A tryptophan on a β-strand, flanked by an arginine and a leucine, is the most distinctive residue of this site on the addiction module toxin RelE from Actinopolyspora. The site also takes in a neighboring helical surface and the methionine at the start of the target chain. The binder is an antibody Fv, with residues numbered sequentially along its heavy and light chains. All structures and effects described here are predictions from modelling, and none has been checked by experiment.

Target sequence: MGRYFLRWGDVAEDAYKKLPGTQQRAVDKRMAQLAENPKDGSSYDPTTDRWTTTADSGSIMIVFALHDNTLRITILRLV

Starting design: VH: QVQLVQSGAEVKKPGSSVKVSCKASGGSFRRSAIGWVRQAPGQGLEWMGVIAIIYDVTDYPQRFQGRVTITADESTATAYMELRSLRSDDTAVYYCARGLSDLNTPPTFAYWGQGTLVTVSS VL: DIQMTQSPSSLSASVGDRVTITCRASDMIDNDLNWYQHKPGEAPKLLIYSTSKLHTGVPSRFSGSGSGTDFTLTINNLQPEDFATYYCQQDYTNPLSFGGGTKVEIK

Computed backbone of the complex, before any changes:
Amino acid sequence: MGRYFLRWGDVAEDAYKKLPGTQQRAVDKRMAQLAENPKDGSSYDPTTDRWTTTADSGSIMIVFALHDNTLRITILRLV
Amino acid sequence: QVQLVQSGAEVKKPGSSVKVSCKASGGSFRRSAIGWVRQAPGQGLEWMGVIAIIYDVTDYPQRFQGRVTITADESTATAYMELRSLRSDDTAVYYCARGLSDLNTPPTFAYWGQGTLVTVSS
Amino acid sequence: DIQMTQSPSSLSASVGDRVTITCRASDMIDNDLNWYQHKPGEAPKLLIYSTSKLHTGVPSRFSGSGSGTDFTLTINNLQPEDFATYYCQQDYTNPLSFGGGTKVEIK
């Protein structure tokens, strides 16, 4: 499962399910990287306390919350 | 229906390795996680590790780190658990389990194989 | 690592009884607590996930409650098929862990 547990919110999961298979696989690859090192290749917004990263050569933006003290990641949105 | 069928019982000598297979049917194999649990005689259930197949990510408790390897083969829908440097206290029934959810790690493990007895004796 | 402590380690009960089994986590696990039933010669069987959600096919005489660190499995109207060992299991953080088990025996 990697260093961090991944949890998907309903909105993000619904968005994932609507993606074509090639884009789902690109998101899967990025999720594997987040589970090992969520801050690498990600941007932090201190006003919202949210992190953003991308998949599929930037065509998909992933918004997540990082709970570093409990090693958990909550996937909030795909854009 | 979801079904997990494990390989047969094994008798091993100390210092050797064992590799137990777990063939899954039903549902999407890629969209599942496979966990491995053992129970030694007179003992409780013990996690050995998990593979999240969709993300190709594994995790092991520290006590098994370096001795256990969990892999999956999507083409045959089969997961494997290899335990190396066997000791007599590795004698146990080994179970594979499969999760309900395909995106969260870990999922809840609702489907279980029949178990594989591994006996380690000299 | 999160340690899961079950209580009691064993109990004796009669058919028709109400039994309760407790499980305590060494640190906060929110509601990420599952219960399994295990009978000799069989694979473990999922009863309850996410503290209180009944898995498909599990009789309604089983219920789960709790949050945070303290959790309870309740079996109402104990049946002959309920004599087994019960394990709690957390899936909040790595590594996954089971409680030590509670053996429910015929009185």
């Amino acid at each position: 499962m990697g260093r961090y547990f991944l949890r998907w919110g309903d909105v993000a999961e619904d968005a994932y399910k609507k993606l074509p298979g090639t884009q789902q696989r690109a998101v899967d690859k990025r999720m594997a990287q987040l589970a090992e090192n969520p801050k690498d290749g990600s941007s932090y917004d201190p006003t919202t306390d949210r992190w953003t990263t991308t998949a599929d050569s930037g065509s998909i933006m992933i918004v997540f919350a990082l709970h570093d003290n409990t090693l958990r990641i909550t996937i909030l949105r795909l854009v | 229906q979801v079904q997990l069928v494990q390989s047969g019982a094994e008798v091993k000598k100390p210092g050797s390795s064992v590799k137990v297979s777990c063939k899954a049917s039903g549902g999407s194999f890629r969209r599942s996680a496979i966990g491995w649990v053992r129970q030694a005689p007179g003992q409780g259930l013990e996690w050995m590790g998990v593979i999240a197949i969709i993300y190709d990510v594994t995790d092991y408790p520290q006590r098994f780190q370096g001795r256990v390897t969990i892999t999956a083969d999507e083409s045959t829908a089969t997961a494997y658990m290899e335990l190396r440097s066997l000791r007599s206290d590795d004698t146990a029934v080994y179970y594979c389990a499969r999760g309900l959810s395909d995106l969260n790690t870990p999922p809840t493990f609702a489907y279980w194989g029949q178990g594989t007895l591994v006996t380690v004796s000299s | 690592d999160i340690q899961m402590t079950q209580s009691p380690s064993s109990l004796s009960a009669s058919v028709g009884d109400r039994v309760t089994i407790t499980c305590r986590a060494s640190d906060m696990i929110d509601n990420d607590l599952n219960w399994y039933q295990h009978k000799p010669g069989e694979a473990p069987k999922l009863l309850i996930y996410s503290t209180s959600k009944l898995h498909t096919g599990v009789p309604s005489r089983f219920s789960g409650s709790g949050s945070g660190t303290d959790f309870t499995l309740t079996i109402n109207n104990l049946q002959p098929e309920d004599f087994a060992t019960y394990y709690c299991q957390q899936d909040y953080t790595n590594p996954l862990s089971f409680g030590g088990g509670t053996k429910v025996e015929i009185k």

In the starting complex, heavy CDR-H3 runs along the target strand that carries Leu6, Arg7 and Trp8. Heavy CDR-H2 reaches target Met1 and the helical residues Asp28, Met31 and Ala32, while the light chain meets target Phe5, Arg7, Thr70 and Arg72. Each candidate is made from the working design, the best found up to that point, and is compared with it.

The first candidate carries light D30E, in CDR-L1, where the aspartate makes no persistent contact with the target. The mutation is computed to be neutral and is not kept. Glutamate has the same charge and a little more reach, but it also finds no steady partner, which probably explains the indifference.

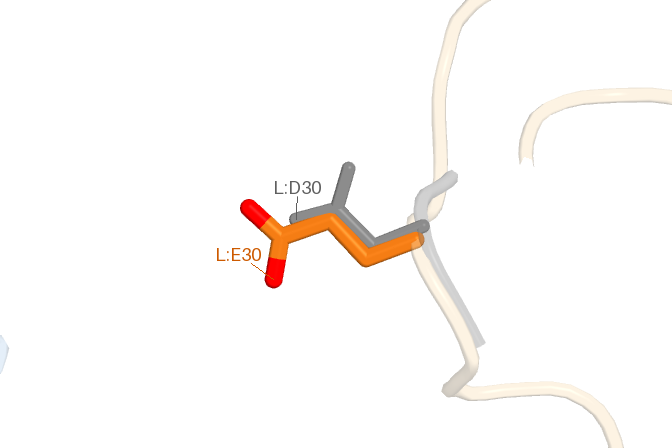
Light D30E, with the old binder overlaid on the new pose, the old side chain in gray and the new one in orange; target residues, blue in the close-ups, are too distant to be drawn here. Here and below, any dashes link polar atoms that lie close in one sampled model; a bond that most other predictions lack is treated as absent in the text.

Heavy T58I changes a CDR-H2 threonine whose backbone hydrogen bonds to the backbone of target Met1. This mutation is computed to be favorable, and it enters the working design. The isoleucine only grazes target Met1 and Gly2, and the hydrogen bond is gone, while light Leu96 now rests against target Phe5. The benefit may come from a small resettling of the interface, since the new side chain contributes little direct contact.

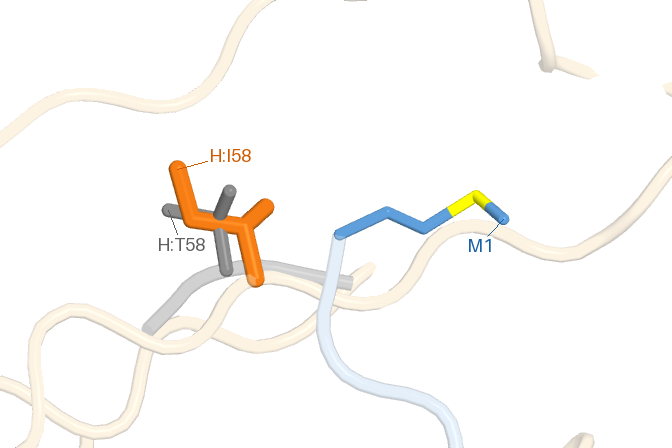
Heavy T58I beside target Met1.

In CDR-H3, heavy L103T replaces a leucine that lies against target Trp8 and Tyr16. The change is computed to be unfavorable, so leucine stays. Threonine still touches Trp8, hydrogen bonds to it through the backbone and bonds to target Glu13, but no longer reaches Tyr16. Elsewhere, heavy Ser101 gains a bond to Glu13 and light Thr93 meets target Thr70, while heavy Thr105 loses its backbone bond to target Arg7. The added polar contacts apparently do not repay the loss of nonpolar cover on the aromatic rings.

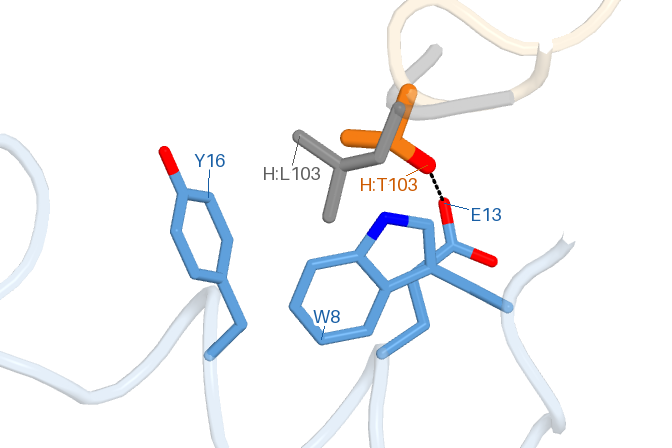
Heavy L103T with target Trp8, Glu13 and Tyr16.

Light Asn94, in CDR-L3, sits against target Phe5, and the next candidate mutates it with N94P. The effect is computed to be strongly favorable, and the proline is carried forward. It contacts the same phenylalanine. Meanwhile heavy Tyr55 loses its hydrogen bond to target Trp8 and its contact with Asp28, and light Asp32 loses its salt bridge to target Arg72, so the contacts alone do not explain the gain. Plausibly, a nonpolar ring suits the phenyl group better than an amide does and also stiffens the loop.

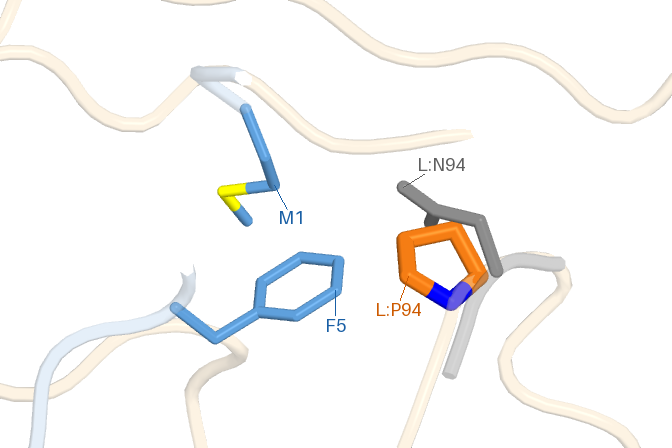
Light N94P with target Met1 and Phe5, the old binder overlaid on the new pose.

Heavy P106G alters a CDR-H3 proline that also contacts target Phe5 and makes a backbone hydrogen bond to target Arg7. Here the result is computed to be strongly unfavorable, and the proline is retained. Glycine scarcely meets Phe5, and the backbone bonds to Arg7 from both this position and heavy Thr105 disappear. New contacts from heavy Thr105 to target Leu6, light Asp32 to Arg72 and light Thr93 to Thr70 do not compensate. Removing the ring probably both uncovers Phe5 and loosens the loop.

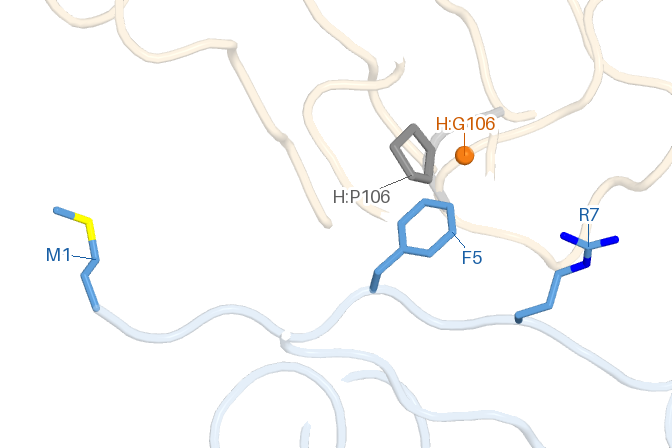
Heavy P106G with target Met1, Phe5 and Arg7.

Heavy L103H returns to the leucine that, in the current working design, touches target Trp8, Glu13 and Tyr16. Histidine is computed to be highly unfavorable and is discarded. It maintains contact with both aromatic residues and hydrogen bonds to Glu13. Threonine made a bond to that glutamate too, so the two results suggest that this position is better served by a nonpolar side chain, with polar groups costly to bury beside the rings.

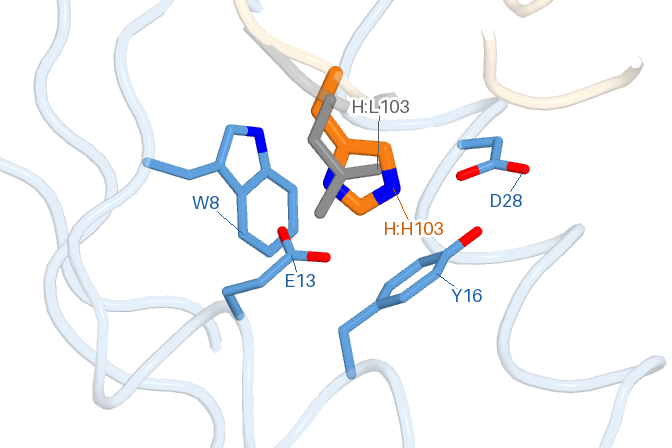
Heavy L103H with target Trp8, Glu13, Tyr16 and Asp28.

In CDR-H1, heavy R31Y replaces an arginine that leans on target Tyr16 and hydrogen bonds to target Gln24. The exchange is computed to be essentially neutral, leaving the working design unchanged. Tyrosine reproduces both interactions. Heavy Tyr55 regains target Trp8 and Asp28 but leaves Ala32, and heavy Pro106 and light Asp91 lose backbone bonds to target Arg7. A large side chain with a polar tip seems sufficient here, with or without a charge.

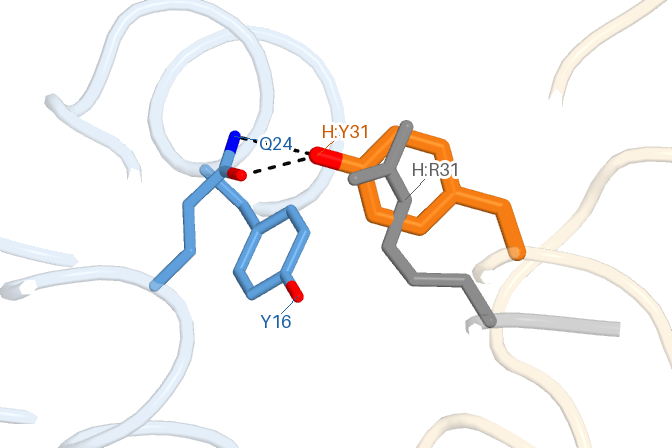
Heavy R31Y with target Tyr16 and Gln24.

Heavy N104S shortens a CDR-H3 asparagine that lies along target Arg7 and hydrogen bonds to the backbone of target Trp8. A strongly unfavorable effect is computed, and the candidate is set aside. Serine makes the same kinds of contact with the same residues, so these do not account for the penalty. The longer amide may fit the strand edge with better geometry.

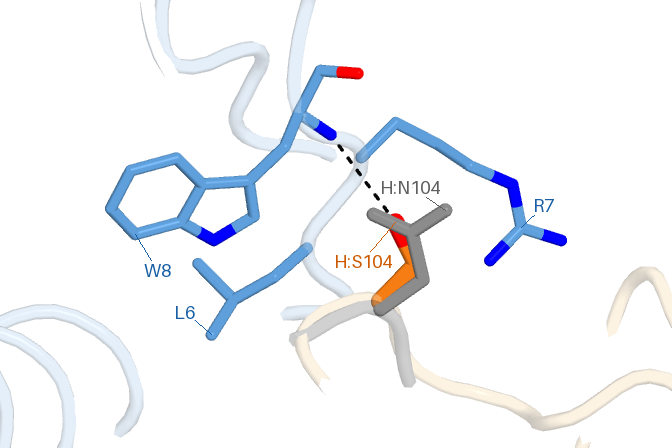
Heavy N104S with target Leu6, Arg7 and Trp8.

Light Y92L affects a CDR-L3 tyrosine whose side chain rests on target Arg72 and whose backbone hydrogen bonds to it. This candidate is computed to be unfavorable and is not adopted. Leucine preserves the backbone bond but loses the side-chain contact. Light Asp32 recovers its salt bridge to Arg72, and heavy Arg31 loses its bond to target Gln24. An aromatic face is a good partner for an arginine, and leucine probably cannot stand in for it.

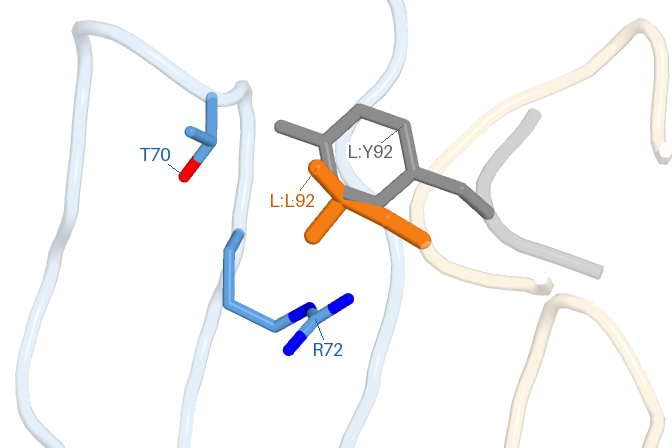
Light Y92L with target Thr70 and Arg72.

Heavy I54V trims a CDR-H2 isoleucine that touches target Asp28. The smaller residue is computed to be favorable, and it joins heavy T58I and light N94P in the working design. Valine still meets Asp28, and the adjacent heavy Tyr55 recovers its hydrogen bond to target Trp8 and its own contact with Asp28. Heavy Asp59 comes against target Met1, although heavy Pro106 loses its backbone bond to Arg7. One carbon fewer may let the loop seat more closely on the helix.

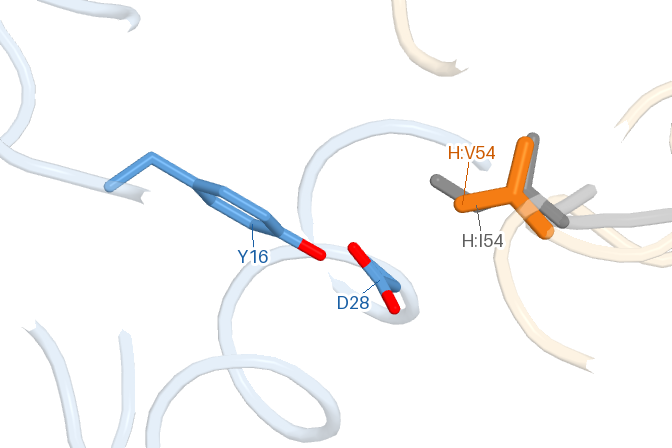
Heavy I54V with target Tyr16 and Asp28.

Heavy N104S is then applied to this updated design, in which the asparagine still contacts target Arg7 and the backbone of Trp8. It is again computed to be unfavorable, though less severely, and asparagine remains. Serine once more keeps both interactions. The contacts still offer no explanation, but the preference holds in both backgrounds.

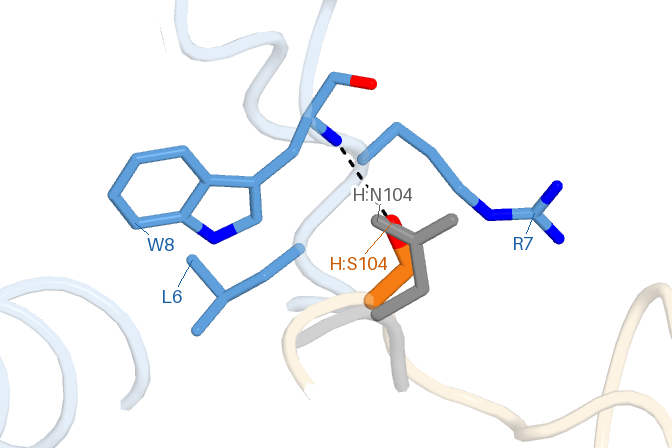
Heavy N104S in the design carrying heavy Val54, with target Leu6, Arg7 and Trp8.

Heavy D59N removes the charge from a CDR-H2 aspartate that contacts target Met1. Its effect is computed to be strongly unfavorable, and the mutation is dropped. The asparagine touches target Phe5 instead, and heavy Val50 and Thr105 also lose Met1. Because the two side chains are nearly the same size, the carboxylate may be what helps hold the target's amino terminus in place, although no salt bridge is seen.

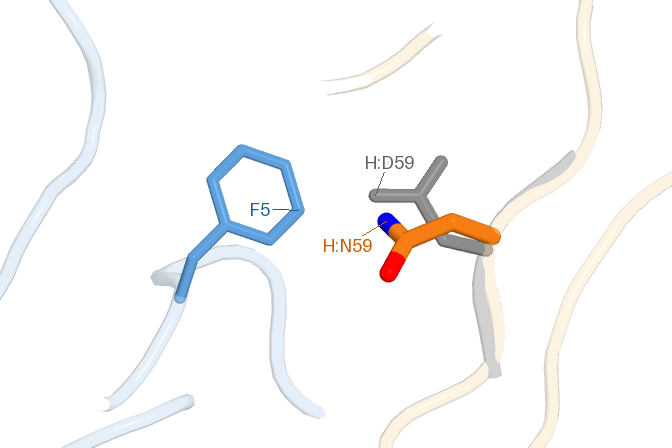
Heavy D59N with target Phe5, the old binder overlaid on the new pose.

Heavy N104H puts a ring in place of the asparagine that adjoins target Arg7 and bonds to the Trp8 backbone. The substitution is computed to be highly unfavorable and is not retained. Histidine lies against both residues but makes no hydrogen bond, and heavy Val50 and Thr105 lose contact with target Met1. Taken with the serine results, this suggests that the position needs both the hydrogen bond and the particular dimensions of asparagine.

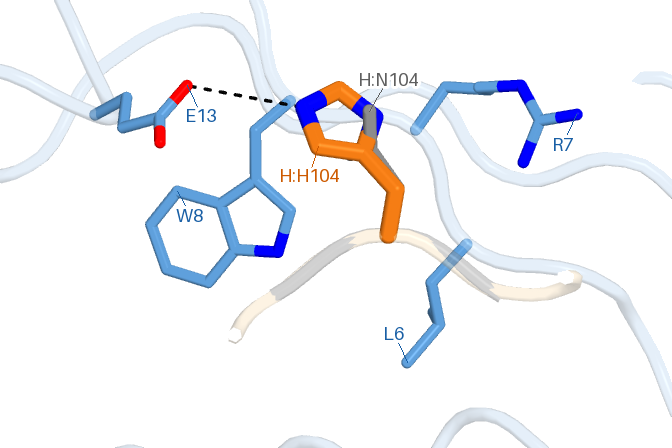
Heavy N104H with target Leu6, Arg7, Trp8 and Glu13.

Heavy Y55S replaces the CDR-H2 tyrosine that spans target Leu6, Asp28 and Met31 and hydrogen bonds to Trp8. Serine is computed to be unfavorable, so the tyrosine stays. The short side chain has no lasting target contact, and heavy Arg30, Val54 and Asp59 lose their packing against target Arg25, Asp28 and Met1, respectively. CDR-H3 picks up contacts with target Trp8, Glu13 and Met31, but these apparently cannot replace a ring that bridges strand and helix.

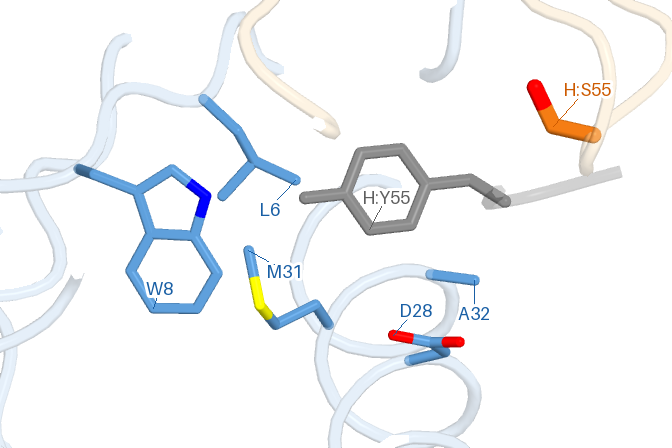
Heavy Y55S with target Leu6, Trp8, Asp28, Met31 and Ala32.

Heavy V57W enlarges a CDR-H2 valine that touches target Met1. The outcome is computed to be strongly unfavorable, and valine is kept. Tryptophan reaches target Gly2 and Phe5 and hydrogen bonds to the backbone of Tyr4, yet neither it nor heavy Val50 contacts Met1. Heavy Arg30 also loses contact with target Arg25. The bulky ring probably displaces the methionine from its place among the heavy-chain residues.

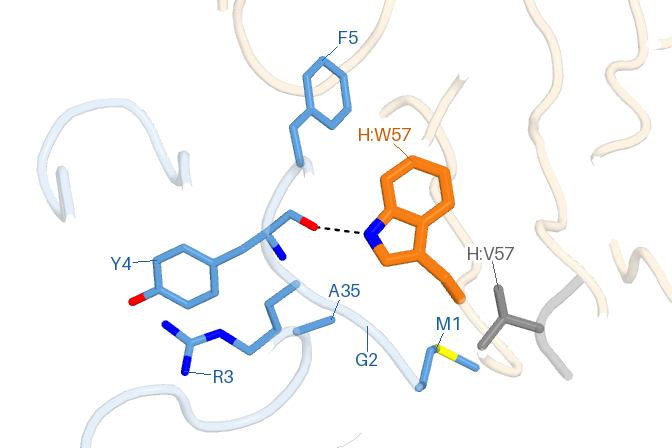
Heavy V57W with target Met1, Gly2, Arg3, Tyr4, Phe5 and Ala35.

The best design overall combines heavy I54V + heavy T58I + light N94P. It is computed to be far more favorable than the starting design, and its interface is predicted with confidence.

Final design: VH: QVQLVQSGAEVKKPGSSVKVSCKASGGSFRRSAIGWVRQAPGQGLEWMGVIAIVYDVIDYPQRFQGRVTITADESTATAYMELRSLRSDDTAVYYCARGLSDLNTPPTFAYWGQGTLVTVSS VL: DIQMTQSPSSLSASVGDRVTITCRASDMIDNDLNWYQHKPGEAPKLLIYSTSKLHTGVPSRFSGSGSGTDFTLTINNLQPEDFATYYCQQDYTPPLSFGGGTKVEIK

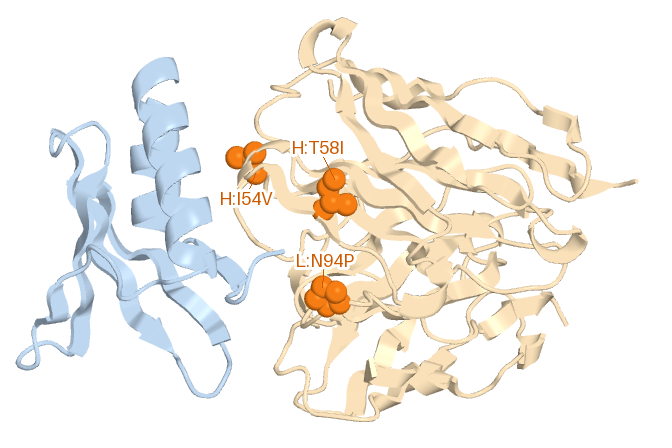
The final complex, with the target in pale blue, the binder in pale orange and the side chains that differ from the start as orange spheres.

The predictions favor a binder that follows the target's Leu6 to Trp8 strand with hydrogen bonds and covers the nonpolar residues around it. Heavy Asn104 and Thr105 supply the bonds, and asparagine is preferred to both serine and histidine. Target Trp8 and Tyr16 call for a nonpolar side chain such as leucine at heavy 103, and target Phe5 for prolines at heavy 106 and light 94. Tyrosine suits heavy 55, between strand and helix, and light 92, against target Arg72, while light Asp32 pairs with target Arg7. Around target Met1, the models favor compact valine at heavy 57 and aspartate at heavy 59, with isoleucine between them. Valine is preferred to isoleucine at heavy 54, whereas light 30 and heavy 31 tolerate the replacements tried. The changes to avoid, on these predictions, are trading nonpolar cover for a hydrogen bond to target Glu13, removing the ring at heavy 106, and adding bulk or removing charge beside target Met1.